The surface covered by this nanobody was a helical face and the edge of an adjoining strand on RelE, an addiction module toxin from the Microgenomates group.

Target sequence: MVSQIRFTADSRKSFEKLRNKKLQSRITQALQKLSQNPLSGKKLQGRLKDTYSLRVWPYRVLYEFDNKKDIIITDIKHRKDVYR

Starting nanobody: EVQLVESGGGLVQPGRSLTLSCAASGFTFSGSYMGWYRQAPGKQRELVAAISDGGATYADSVKGRFTISRDNAKNSIYLQMNSLRPEDTALYYCARWGFDSSGTFLPVWGQGTQVTVSS

Folding the sequences together gives this model.
Amino acid sequence: MVSQIRFTADSRKSFEKLRNKKLQSRITQALQKLSQNPLSGKKLQGRLKDTYSLRVWPYRVLYEFDNKKDIIITDIKHRKDVYR
Amino acid sequence: EVQLVESGGGLVQPGRSLTLSCAASGFTFSGSYMGWYRQAPGKQRELVAAISDGGATYADSVKGRFTISRDNAKNSIYLQMNSLRPEDTALYYCARWGFDSSGTFLPVWGQGTQVTVSS
């Protein structure tokens, strides 16, 4: 089954503000693959223990699962900023 | 309203070719992220090929045999399927990934077109 993906308002703004169409395309391709394998991201530690990170260099796409197993994209950050 | 209409499926012998078409409406077509998926009975729907401004990607099982293309003037994507095999038998769906009005990033599917490869 292909899992549903939702963006928070903030993550959608971050995605739309990317000025690079190739980067937006690479993120979309990564999300398409994620929908088929939702646990493929790296599970984060510490205060972000419920968060997963999907690598789309130099960015990370941060996501969590809701109670219905939907994928919730919570942030799109440069890899240096993930724990900030 | 996003609408996707697939065509071109049929019954063919192994080794033959088919071209699938997907006519799209209800969204800005140029630059959109679209693809072909397939679902065989009892199996999960799987990505076959995707196309965006960043190029095309393919499932390993179809590389070298299938080609996705886009014609922005006709608001259409195509799937050229060569050297068809029985395991390519499936219902083929056109899909567009995008945001709906509530911010959900989800595929919109067409109705599907059946491809059956059999002797």
């Amino acid at each position: 089954m292909v899992s549903q993906i939702r963006f928070t308002a903030d993550s959608r703004k971050s995605f739309e503000k990317l000025r690079n169409k190739k980067l937006q395309s690479r993120i979309t391709q990564a999300l398409q693959k994620l929908s088929q394998n939702p646990l493929s991201g790296k599970k984060l530690q510490g205060r972000l223990k419920d968060t997963y990170s999907l690598r789309v260099w130099p960015y990370r796409v941060l996501y969590e699962f809701d109670n219905k197993k939907d994928i919730i994209i919570t942030d799109i950050k440069h890899r240096k900023d993930v724990y900030r | 309203e996003v609408q996707l209409v697939e065509s071109g499926g049929g019954l063919v012998q192994p080794g033959r070719s088919l071209t699938l078409s997907c006519a799209a409406s209800g969204f800005t077509f140029s630059g959109s992220y679209m693809g072909w998926y397939r679902q065989a009975p009892g199996k999960q729907r799987e990505l076959v090929a995707a196309i965006s401004d960043g190029g095309a990607t393919y499932a390993d099982s179809v590389k070298g045999r299938f080609t996705i293309s886009r014609d922005n003037a006709k608001n259409s994507i195509y799937l050229q399927m060569n050297s068809l095999r029985p395991e390519d038998t499936a219902l083929y769906y056109c899909a567009r990934w995008g945001f709906d009005s509530s911010g959900t990033f989800l595929p919109v599917w067409g109705q599907g077109t059946q491809v059956t490869v059999s002797s």

At the outset, the binder's CDR3 lay against target residues I5 to F7, while CDR1, CDR2 and the framework met the helix carrying S25, T28 and Q32. All structures and binding effects were computed from a prediction model's assessment of the interface, and none was measured. Each mutant was built on and compared with the template, the best design up to that point.

## Mutant 1: T57D+T104Y

In CDR2, T57 grazed target Q29, and in CDR3, T104 rested on target R6. With T57D+T104Y, predicted affinity rose, and this became the template. Y104 packed against target Q4 and R6 and hydrogen-bonded to D70, while D57 made only glancing contacts. The tyrosine's reach may have helped, but neither substitution was tested alone.

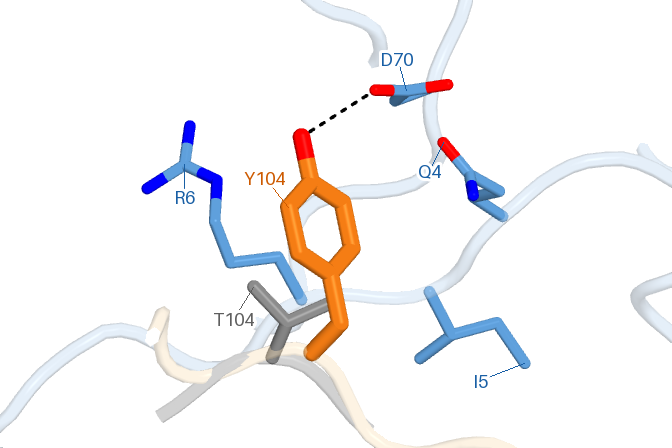
T104Y beside target Q4, R6 and D70, with the old side chain gray, the new one orange and target residues blue. In every panel, a dashed line is a polar contact in that particular model; the description keeps to bonds found in a majority of the models.

## Mutant 2: Y33I+W97P

Y33I+W97P replaced a CDR1 ring lying on target S25 and T28 and a CDR3 ring lying on T28 and Q32. The mutant ranked far worse and could not be placed reliably. Proline may have distorted CDR3, though this pair alone could not establish that.

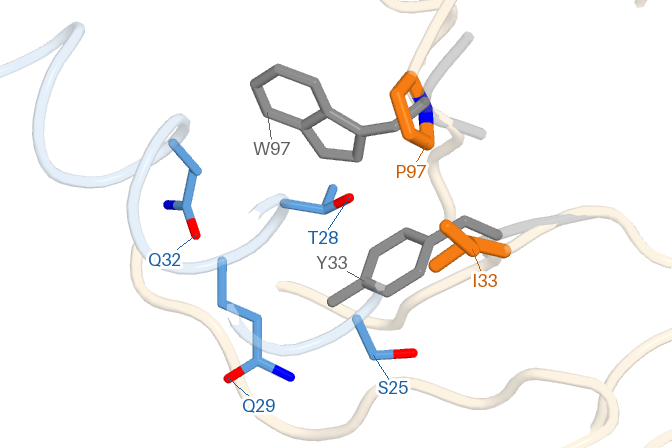
Y33I+W97P laid onto the template's pose, near target S25, T28 and Q32.

## Mutant 3: Y33I

Y33I alone removed the ring from target S25 and T28. This mutant was expected to be a far stronger binder and became the template. I33 kept both contacts and added Q24, while binder Y37 and A50 engaged target Q29 and binder Q44 reached Q36. The compact side chain probably let the framework settle closer. The result also implicated W97P in the previous loss.

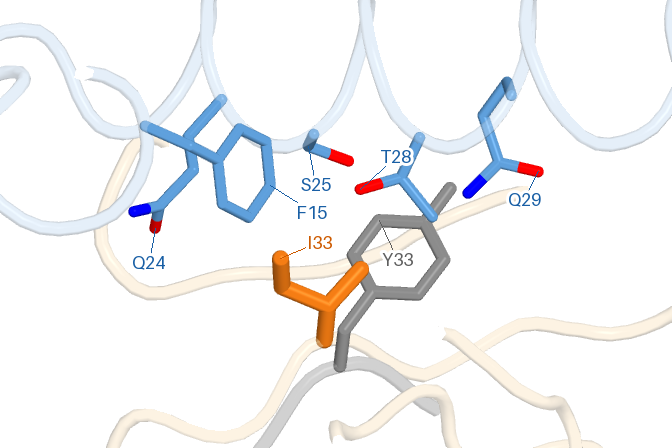
Y33I among target Q24, S25, T28 and Q29.

## Mutant 4: D57T+W97F

By now D57 formed a salt bridge with target K22, and W97 still covered T28 and Q32. D57T+W97F ranked about the same and was not kept. T57 traded the bridge for hydrogen bonds to target S25 and the R26 backbone, while F97 retained the tryptophan's partners. Either both substitutions were tolerated or their effects cancelled.

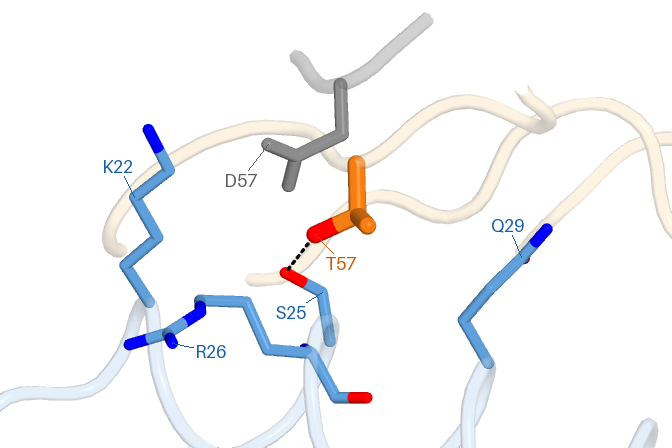
D57T with target K22, S25, R26 and Q29.

## Mutant 5: F99H

F99H altered the CDR3 ring nestled against target F7, R12 and F15. Predicted affinity fell sharply. Histidine held F7 and R12 but lost F15, suggesting that this aromatic patch needed a larger, less polar ring.

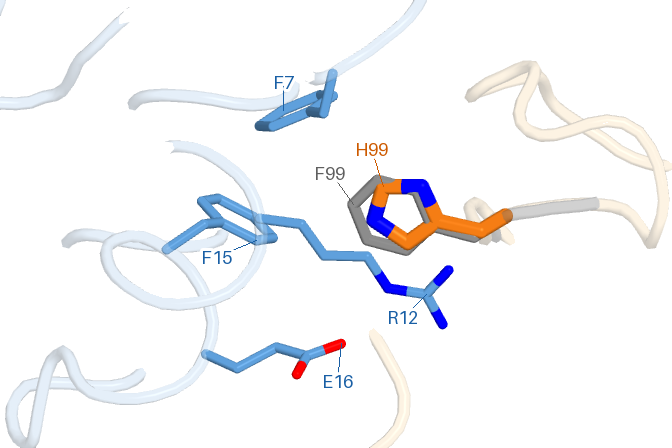
F99H facing target F7, R12 and F15.

## Mutant 6: W97D

W97D put a carboxylate where the indole had covered target T28 and Q32. The mutant was far inferior by the score, and no dependable pose emerged. A short, charged side chain presumably could not replace that broad packing surface.

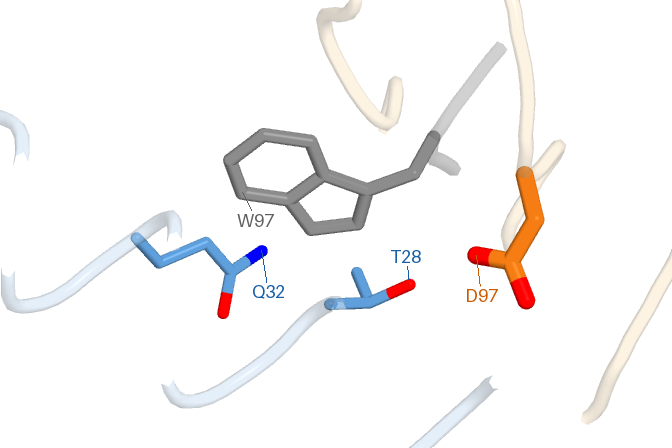
W97D near target T28 and Q32.

## Mutant 7: D53F

In CDR2, D53 leaned on target K21. D53F was expected to be a much weaker binder. The ring still touched K21, but framework Q44 and R45 lost contacts with target Q36. An acid probably suited the lysine better, and the added bulk may have disturbed the fit.

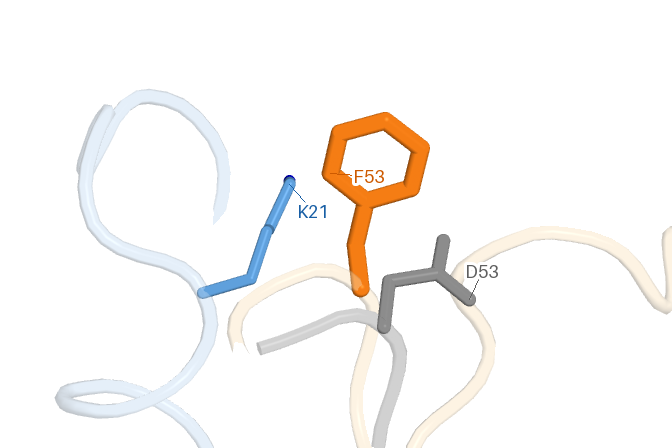
D53F next to target K21.

## Mutant 8: Y104L

Y104L removed the ring that lay on target Q4 and R6 and hydrogen-bonded to D70. Predicted affinity held about level, and tyrosine stayed. Leucine preserved the Q4 and R6 packing, and binder S102 gained a backbone hydrogen bond to R6, so the D70 bond appeared dispensable.

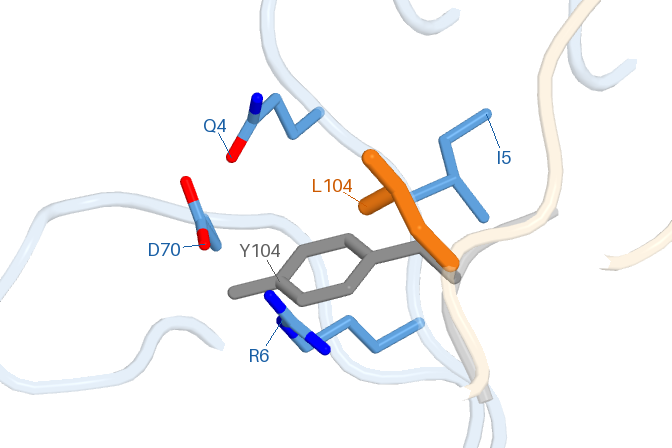
Y104L with target Q4, R6 and D70.

## Mutant 9: G103M

G103 in CDR3 was hydrogen-bonded to target F7, backbone to backbone. G103M left the ranking essentially unchanged and was not adopted. Methionine kept the bond and added packing on target F7 and R12, which suggested that the main chain mattered most here.

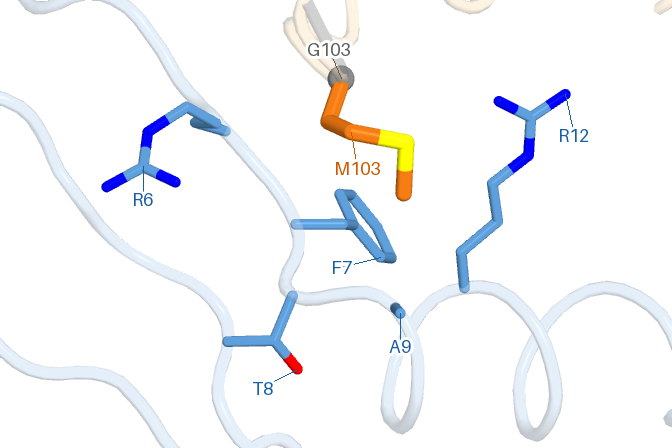
G103M alongside target F7 and R12.

## Mutant 10: S52D

S52D changed a CDR2 serine that only skimmed target K21, K22 and S25. The mutant roughly tied with the template, which was retained. D52 hydrogen-bonded to target Q24 and S25, but framework contacts with Q36 disappeared, perhaps offsetting the gain.

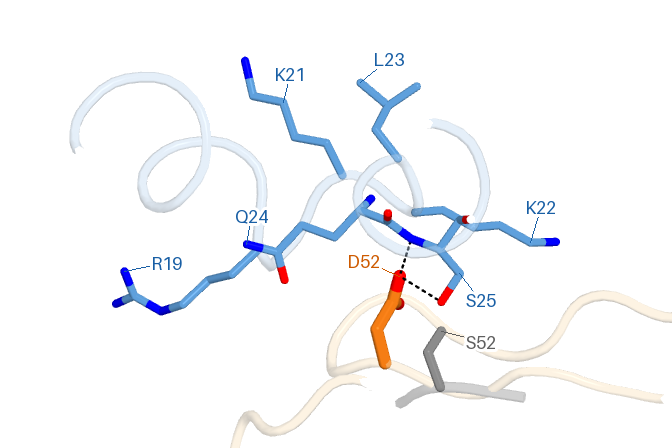
S52D amid target K21, K22, Q24 and S25.

## Mutant 11: I33L

I33L moved the branch point of the side chain seated on target Q24, S25 and T28. Predicted affinity fell. Leucine reached target F15 but gave up T28. Since the two residues are equal in size, shape was the likely cause.

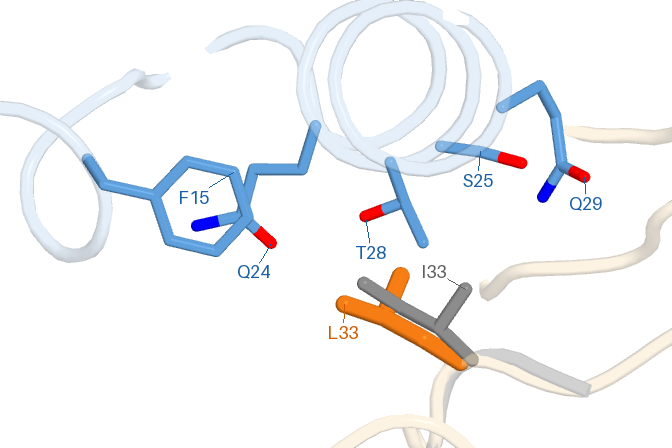
I33L against target F15, Q24, S25 and T28.

## Mutant 12: D57K+Y104V

D57K+Y104V reversed the charge paired with target K22 and shortened the residue spanning target Q4, R6 and D70. It ranked far worse. K57 found no lasting partner, V104 kept Q4 and R6, and framework contacts with target Q36 were lost. Because leucine had been tolerated at 104, repulsion from K22 seemed the likelier cause, although the substitutions were not separated.

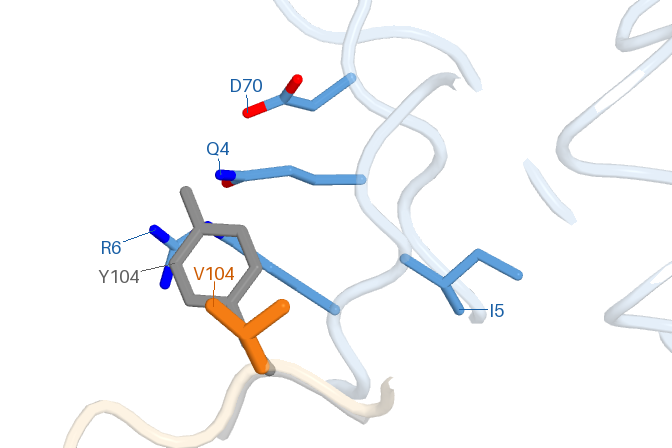
Y104V beside target Q4, R6 and D70.

## Mutant 13: I33A

I33A trimmed the side chain on target Q24, S25 and T28 to a methyl group. This was expected to reduce affinity greatly. Alanine touched only T28, the binder shifted, and its Y37 let go of target Q29 and Q32. Position 33 apparently needed enough bulk to hold the helix in register.

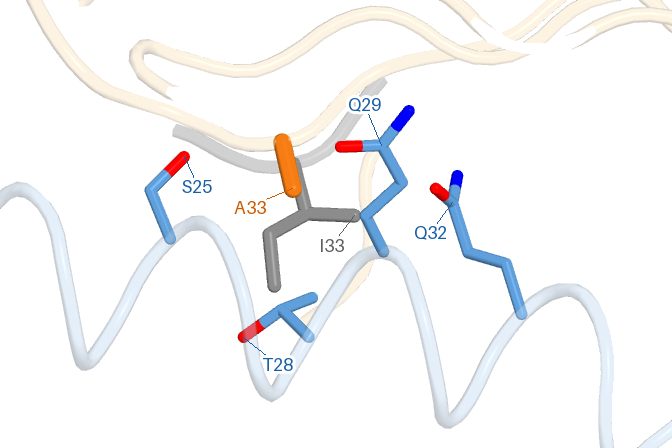
I33A near target S25, T28, Q29 and Q32, with the old binder laid onto the new pose.

## Mutant 14: D100I+F105N

In CDR3, D100 brushed target R12, whereas F105 paired with the backbone of target I5 and packed among F7, F15, T28 and L31. With D100I+F105N, predicted affinity dropped steeply, and the binder's placement became uncertain. Losing the ring's hydrophobic packing was a plausible cause, but D100I may have contributed.

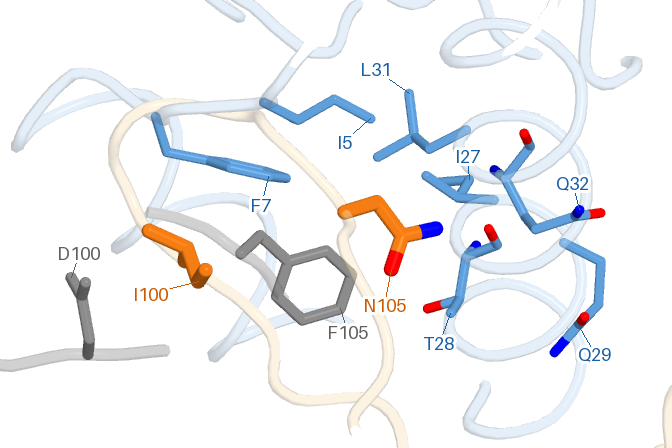
D100I+F105N laid onto the template's pose, by target I5, F7, T28 and L31.

## Mutant 15: W97Y

W97Y offered target T28 and Q32 a phenol in place of the indole. By the score it was greatly inferior. Y97 touched the same residues, while target Q29 switched its hydrogen bond from binder Y37 to D57. These contacts did not explain so large a loss, particularly as phenylalanine had been tolerated alongside D57T.

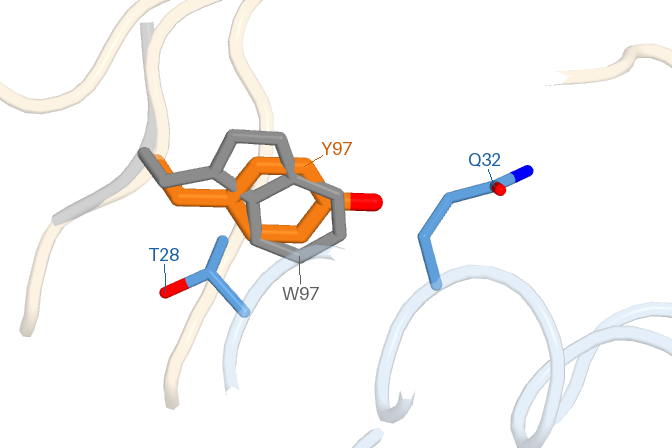
W97Y over target T28 and Q32.

## Mutant 16: D57F

D57F exchanged the acid bridging to target K22 for an aromatic ring. The mutant ranked much worse. F57 lay on target R26 and Q29, while binder I33 lost Q24 and S25. Since threonine had been tolerated alongside W97F, hydrophobic bulk may have mattered as much as the missing charge.

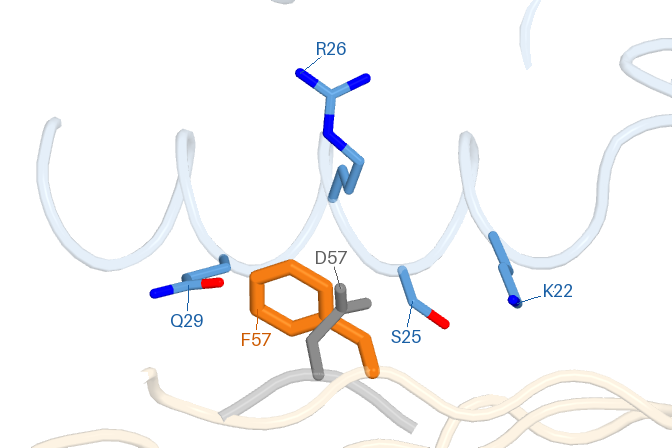
D57F with target K22, R26 and Q29.

## Mutant 17: I33T+W97F

I33 sat on target Q24, S25 and T28, and W97 on T28 and Q32. I33T+W97F was expected to be a far weaker binder and yielded no trustworthy pose. Polarity at 33 may have been responsible, though F97 could also have been costly without T57.

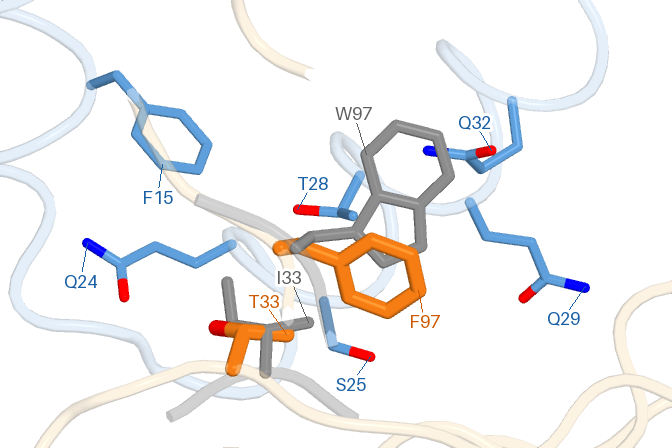
I33T+W97F near target Q24, S25, T28 and Q32.

## Mutant 18: M34S

M34 in CDR1 had no persistent contact with the target. M34S was expected to enhance affinity and was kept. Serine only grazed target Q29, but binder Q44 gained a hydrogen bond to the Q36 backbone, and the backbone of binder R45 bonded to Q32. Binder D53 lost its packing on K21. Position 34 usually points into the nanobody core, so the benefit was probably indirect.

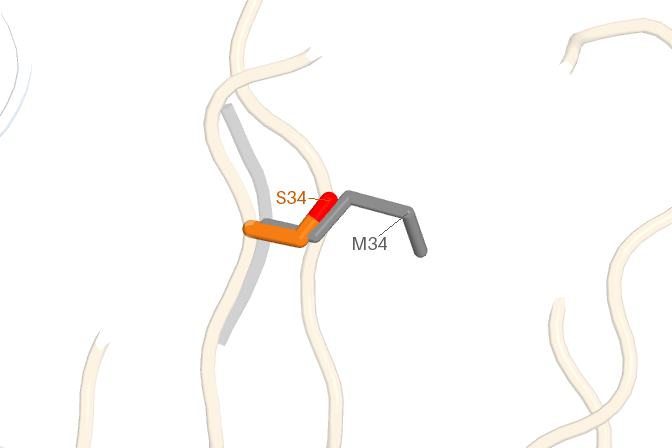
M34S, with no target residue close enough to draw.

## The overall best design

Mutant 18, carrying Y33I+M34S+T57D+T104Y, was the best design. It ranked far better than the start, and its interface was predicted with confidence.

Final sequence: EVQLVESGGGLVQPGRSLTLSCAASGFTFSGSISGWYRQAPGKQRELVAAISDGGADYADSVKGRFTISRDNAKNSIYLQMNSLRPEDTALYYCARWGFDSSGYFLPVWGQGTQVTVSS

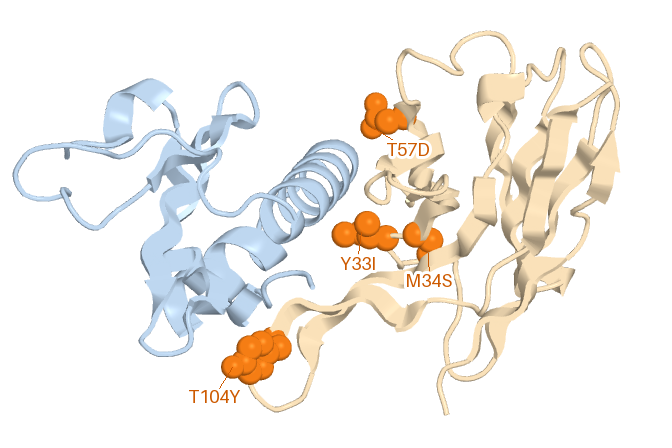
The final complex, with the target pale blue, the binder pale orange and the side chains of Y33I+M34S+T57D+T104Y as orange spheres.

## What the target wanted

The predictions favored a CDR3 that paired with the target strand through the backbones of 103 and 105 and set F99 and F105 against target F7 and F15. Tyrosine and leucine served equally at 104. Against the helix, they favored the broad ring of W97 and a compact, beta-branched hydrophobe at 33, with serine preferred to methionine at 34. Acids at 53 and 57 suited the target's basic K21, K22 and R26, while framework Y37, Q44 and R45 hydrogen-bonded to target Q29, Q32 and Q36.

The predictions argued against aromatic bulk at 33, 53 or 57, alanine or leucine at 33, histidine at 99, and proline, aspartate or tyrosine at 97. Threonine at 33, lysine at 57 and asparagine at 105 were also suspect, though each was tested only in a pair. Extra local contacts brought no predicted gain when the framework's hold on the helix was lost in exchange.